Mutating a nanobody against a polymerase nucleotidyl transferase domain-containing protein

The target was a polymerase nucleotidyl transferase domain-containing protein from unclassified Deltaproteobacteria.

Target sequence: MAPTKIRKIVEKFKVGLRKAGFPPVRVYLFGSHARNEARRDSDIDICLVSREFKRHKERYRSEAVYIAFRTDPSIQLVLADPEEFKSNRLSPLFSRIRKEAIAA

Starting nanobody, numbered sequentially along the chain: QVQLQESGGGLVQPGGSLRLSCSASGSSISSYSLGWYRQALGKQRELVANINEEGYTNYIDSVKGRFTISRDNAKNMVYLQMNSLKPEDTAVYFCNALAFSSTSPDDEEDYWGQGTQVTVSS

This is the structural model for those sequences.
Amino acid sequence: MAPTKIRKIVEKFKVGLRKAGFPPVRVYLFGSHARNEARRDSDIDICLVSREFKRHKERYRSEAVYIAFRTDPSIQLVLADPEEFKSNRLSPLFSRIRKEAIAA
Amino acid sequence: QVQLQESGGGLVQPGGSLRLSCSASGSSISSYSLGWYRQALGKQRELVANINEEGYTNYIDSVKGRFTISRDNAKNMVYLQMNSLKPEDTAVYFCNALAFSSTSPDDEEDYWGQGTQVTVSS
């Protein structure tokens, strides 16, 4: 499980998304914080999954990046639609994310 | 189980107004994020407006200031007030209710209505 500080940052980010009226998104913590290998300057890697990211990814990315920056500038975002997220052949990144991700 | 039924569509002149209603039955909508989607002829369905279970809203840029989504959980109703309608708003409008399981990434409840036609033409 991620440290308490990181969990609080992720919750604040989720609240920000809800207050912006985002349709439901799944939120996953991955990377060094999910593996318990983070250093003091490690990014907070978050993957967002929503069907709305298939056609409108850049619009939602702009809003999400703004919310992430206001929450904590260390947040780095990956956005995926559900098909993209589940595909092993098309994205080694998402295969790695699925293996190590902590649902937030 | 949630069943959704849209109403209030019709033919209107540019600049006119319509109010769409979505009646839910089977279960309360209070735990769902609610959305209005539209699909114009030959195009993919797109989200127009969303209102989450806490009442926060989001709109696509082309309808901001003209459309207002609202929910009435006590009456199990969702509404879309559409003002200053333009020909490009012509589409079938669908109501959607969506909730994710808090404990399972594969569980979701996703319900759709049958749609109501909105036609804006001179």

All structures and binding changes came from computational predictions of the interface, and none was measured.

When Y to R at position 56 and Y to V at position 59 were put into the starting binder, the first template, predicted affinity fell sharply. In CDR2, Y56 had rested against target R18 and K19, while Y59 had made a backbone hydrogen bond to target R59. The mutant could not be placed reliably. Repulsion between the new arginine and the two basic residues was plausible, but neither mutation was tested alone.

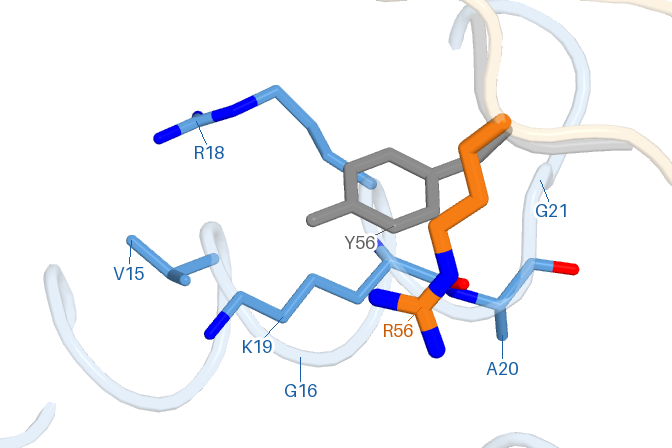
Y to R at position 56, overlaid on the template's pose near target R18 and K19, with the old side chain gray, the new one orange and target residues blue. Throughout, dashed lines are the polar contacts of just the one model drawn; the discussion ignores those that don't recur across predictions.

Y to M at position 59 with F to H at position 100 made a much poorer predicted binder than the template. F100, in CDR3, had covered target P24, V25 and R26, and the mutant had no convincing binding mode. The more polar histidine may have suited that patch badly, although the methionine could also have contributed.

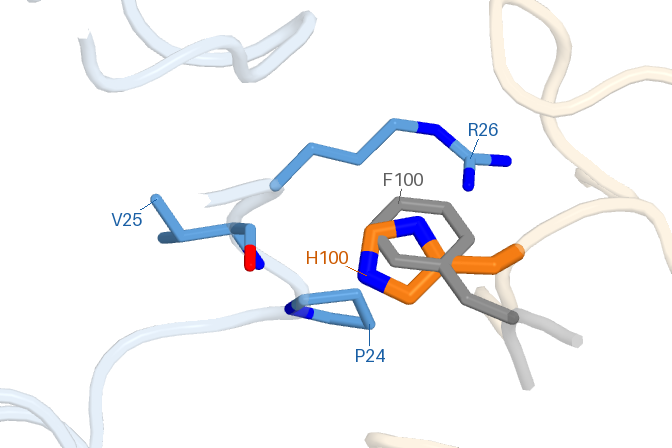
F to H at position 100, beside target P24, V25 and R26.

For E to L at position 54, the computed consequence for complex formation was little difference. Leucine lay against target R18 where glutamate had formed a salt bridge, so nonpolar contact perhaps compensated for the lost charge pair. The template was retained.

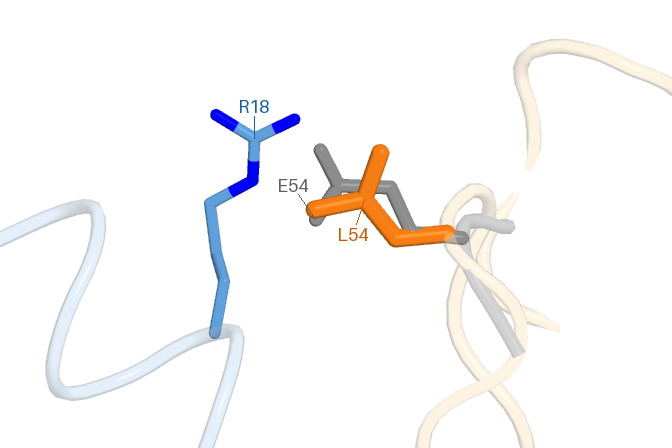
E to L at position 54, beside target R18.

The mutant with L to Y at position 98 and P to V at position 105 seemed, in the model, to bind more strongly than the template. Tyrosine kept leucine's contact with target P24 and also reached target R51. Valine preserved a backbone hydrogen bond to target R26 and contact with target Y28, while adding packing against R26. Either added contact could have helped, and the double mutant became the template.

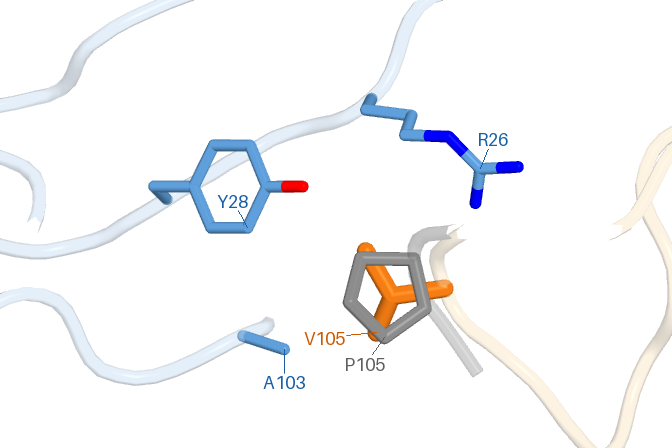
P to V at position 105, with target R26, Y28 and A103.

When N to G at position 50 and N to F at position 52 were introduced, predicted affinity fell. The asparagines had hydrogen-bonded to the target backbone at G21 and R18, respectively. Glycine made no lasting contact, and phenylalanine leaned on target R18 and P24. New contacts elsewhere, including a salt bridge from binder E53 to target R18, apparently did not repay the losses.

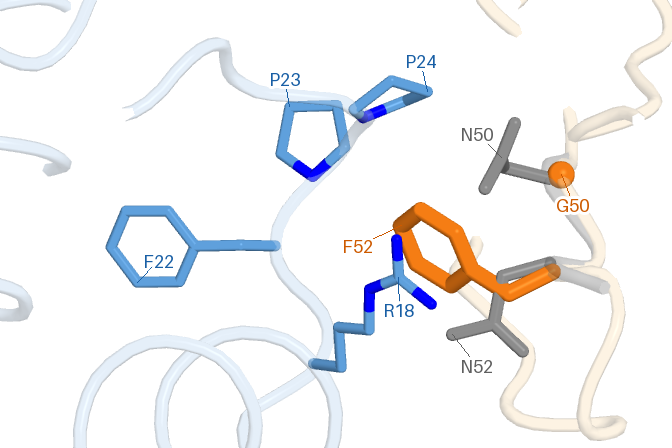
N to G at position 50 and N to F at position 52, near target R18, P23 and P24, with the template overlaid on the mutant's pose.

E to Y at position 54 with N to T at position 58 gave what was expected to be a far poorer binder. Tyrosine traded the salt bridge to target R18 for packing. Binder N58 had hydrogen-bonded to target R59, E63 and the backbone of A20, whereas the shorter threonine only grazed that region. Losing this network probably mattered, and binder L47 and N50 also lost contact with target P23.

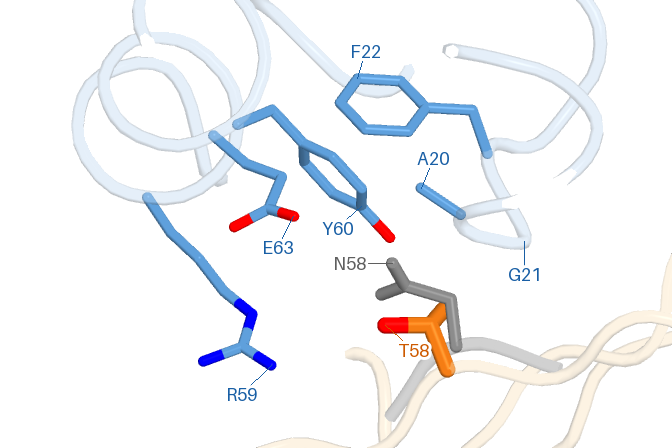
N to T at position 58, among target A20, G21, R59 and E63.

The modelled consequence of S to V at position 33, in CDR1, was a loss in binding. Both side chains touched target P24, but binder N50 no longer met target P23. The branched valine may have crowded a spot that suited something smaller.

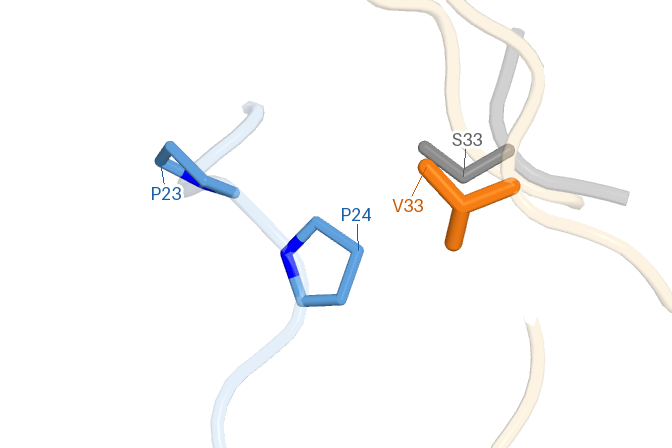
S to V at position 33, beside target P23 and P24.

With Y to F at position 56, the binder seemed in the prediction to bind about as strongly as the template, which was kept. The ring still lay against target R18 and K19, suggesting that the hydroxyl contributed little.

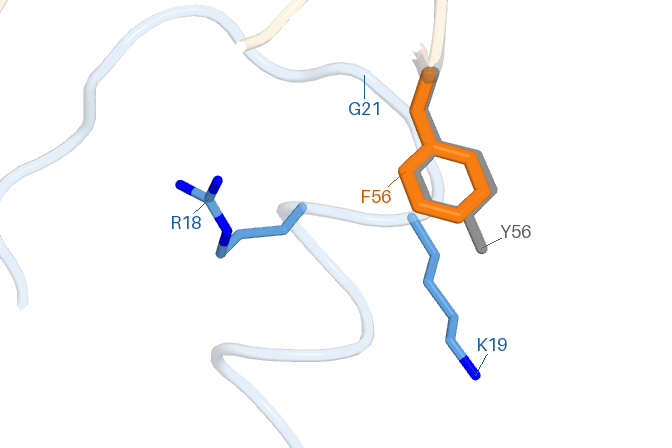
Y to F at position 56, with target R18, K19 and G21.

When F to A at position 100 was put into the binder, computed affinity dropped steeply, and no reliable complex emerged. A methyl group presumably could not replace the ring across target P24, V25 and R26. This single mutation showed that the position mattered by itself.

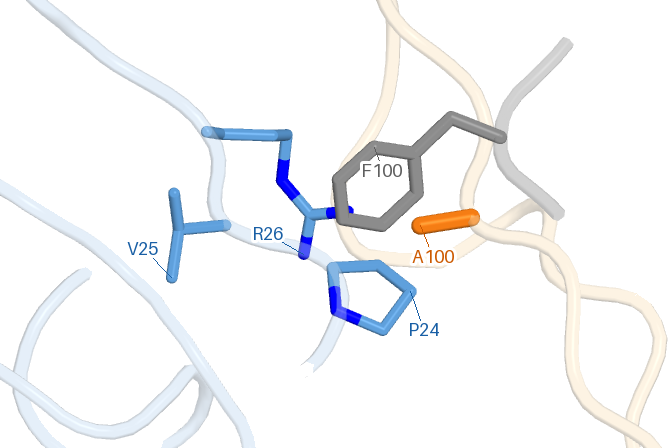
F to A at position 100, facing target P24, V25 and R26.

N to Q at position 96 yielded a far weaker predicted binder, with no dependable placement on the target. Asparagine had hydrogen-bonded to target R51. Glutamine offered the same amide one carbon farther out, so reach appeared to matter as well as chemistry.

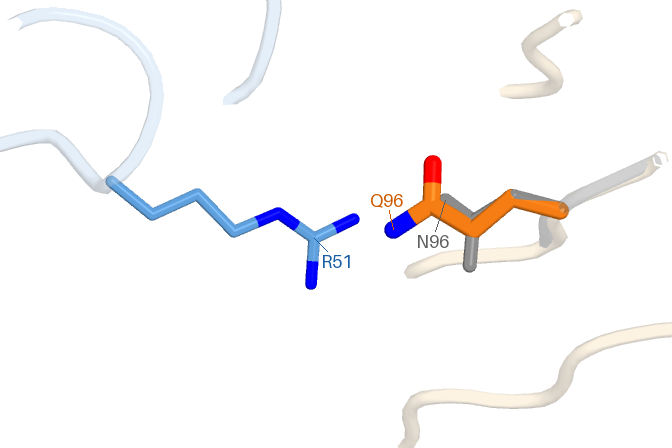
N to Q at position 96, overlaid on the template's pose beside target R51.

For E to Y at position 54 alone, the predicted effect on complex formation was a loss. Packing again replaced the salt bridge to target R18, and binder L47 lost contact with target P23. Since leucine had been tolerated in the earlier template, the ring's bulk was a likelier cause than the missing charge. The larger loss in the double mutant also implicated its threonine at position 58.

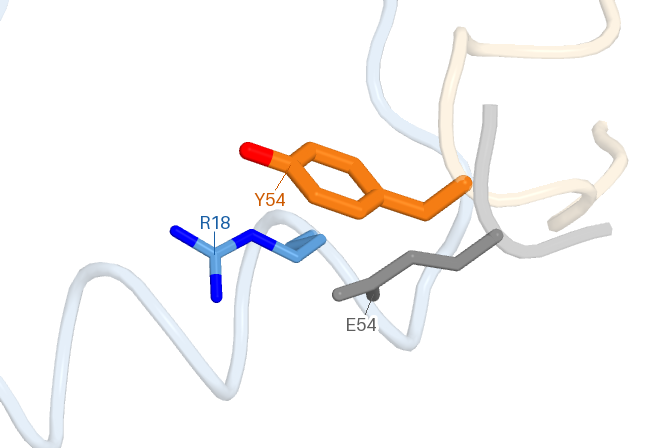
E to Y at position 54, beside target R18.

The mutant with A to R at position 99 appeared, by computation, to bind more strongly, and it became the template. Neither residue made a persistent contact with the target. Farther along CDR3, S102 gained a backbone hydrogen bond to target R26 and T103 gained them to target R26 and Y28, while binder V105 lost its own to R26. The arginine may therefore have acted indirectly, by changing how the loop sat.

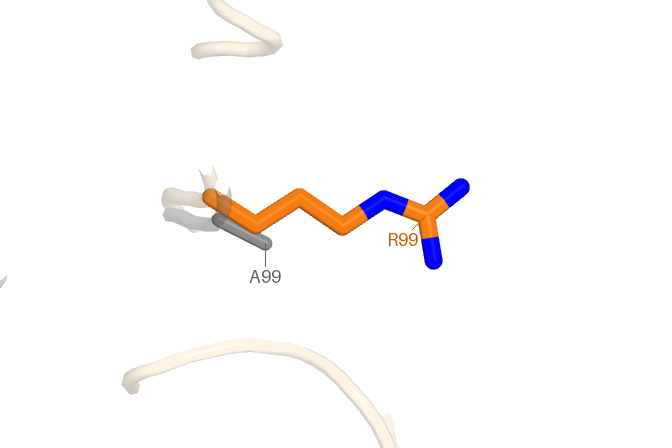
A to R at position 99, with no target residue near enough to be drawn.

When N to E at position 58 and V to L at position 105 went into the binder, predicted affinity fell greatly, and the binding mode became uncertain. Binder N58 had held its network with target A20, R59 and E63, while V105 had nestled against target R26, F85 and K86. Glutamate lacked asparagine's hydrogen-bond donor and might have been repelled by target E63, but its effect could not be separated from leucine's.

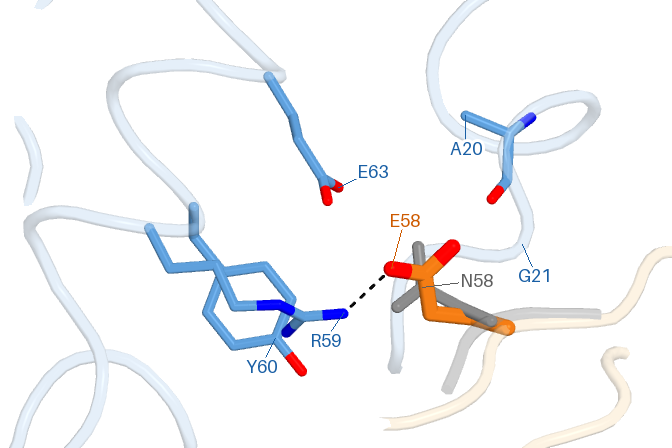
N to E at position 58, among target A20, G21, R59 and E63.

F to K at position 100 produced a much poorer binder in the model, without a trustworthy pose. A flexible, positive side chain was probably a bad substitute for a ring lying on target P24, V25 and the likewise positive R26.

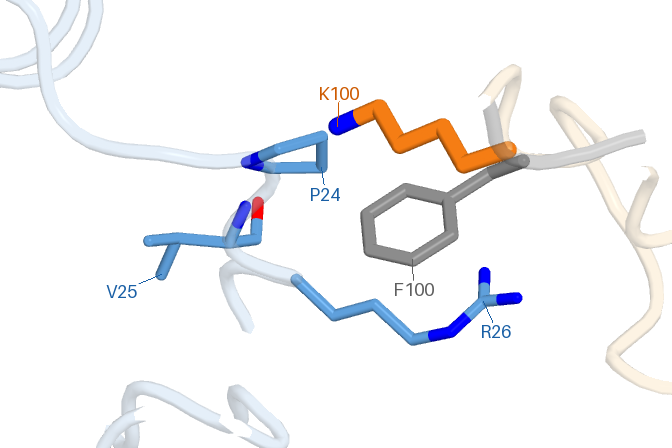
F to K at position 100, overlaid on the template's pose near target P24, V25 and R26.

The computed consequence of F to G at position 100 was a large loss in binding, again with no clear placement. Glycine left no side chain to cover target P24, V25 and R26. Together with alanine and lysine, it pointed to a need for phenylalanine's broad nonpolar face.

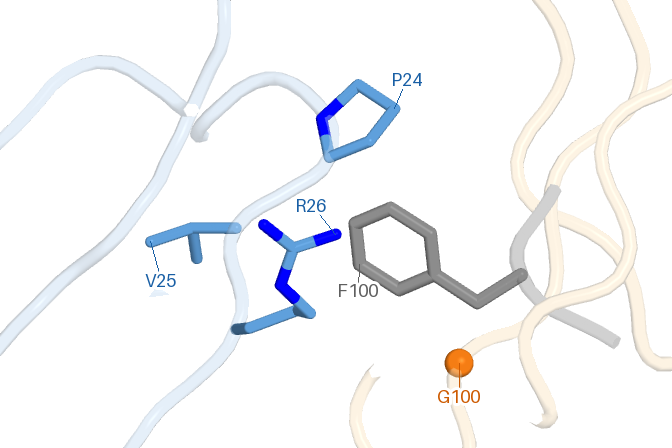
F to G at position 100, facing target P24, V25 and R26.

With Y to R at position 56 and Y to N at position 59, the modelled mutant seemed to bind far less strongly than the template. Its contacts could not be assigned with confidence. Arginine again replaced a ring beside target R18 and K19, consistent with repulsion. However, every mutant altered at binder position 59 had fared badly, so that tyrosine may have mattered too.

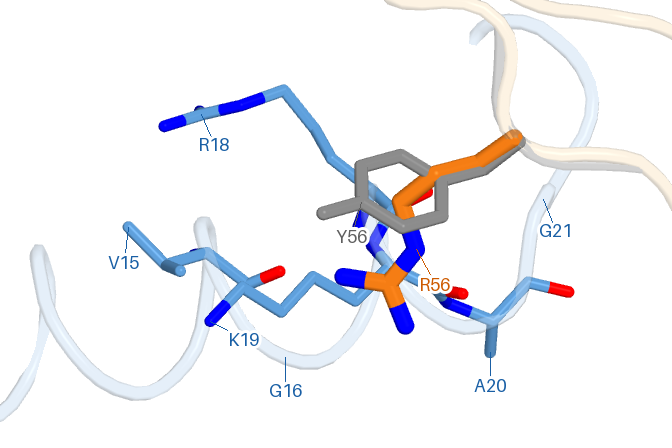
Y to R at position 56, overlaid on the template's pose near target R18 and K19.

When D to T at position 106 was put into the binder, predicted affinity held, and the template stayed. Threonine touched target K86 where aspartate had formed a salt bridge, suggesting that this charge pair was dispensable.

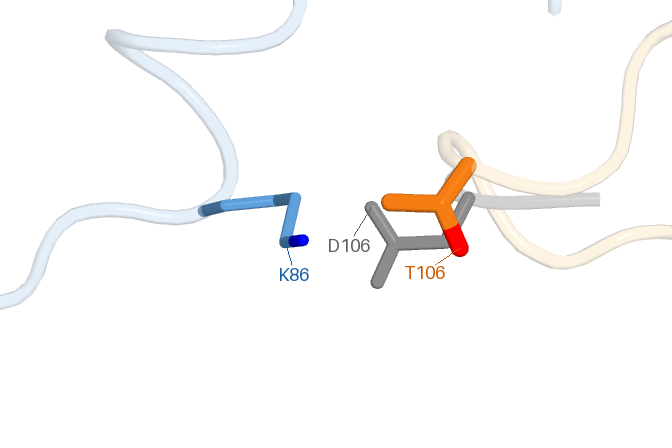
D to T at position 106, beside target K86.

The best design carried L to Y at position 98, A to R at position 99 and P to V at position 105, all in CDR3. It was predicted to bind far better than the starting nanobody, with moderate confidence in its modelled interface.

Final sequence: QVQLQESGGGLVQPGGSLRLSCSASGSSISSYSLGWYRQALGKQRELVANINEEGYTNYIDSVKGRFTISRDNAKNMVYLQMNSLKPEDTAVYFCNAYRFSSTSVDDEEDYWGQGTQVTVSS

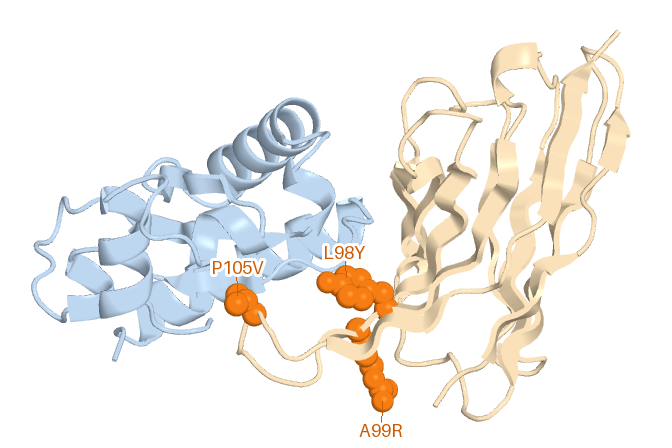
The final complex, with the target pale blue, the binder pale orange and the mutated side chains as orange spheres.

Overall, the predictions favored a binder that covered the target's P23 to R26 stretch and made well-fitted hydrogen bonds around it. The clearest needs were phenylalanine at binder position 100 and asparagine at 96, facing target R51. Paired mutations also supported asparagine at 58 and keeping the asparagines at 50 and 52. The gains came from Y98 with V105, and from R99, which accompanied new CDR3 backbone bonds to target R26 and Y28.

The predictions also preferred a small serine at binder position 33, and accepted tyrosine or phenylalanine at 56, glutamate or leucine at 54, and aspartate or threonine at 106. They argued against replacing F100, lengthening N96, placing valine at 33 or tyrosine at 54, and combining arginine at 56 with the loss of Y59.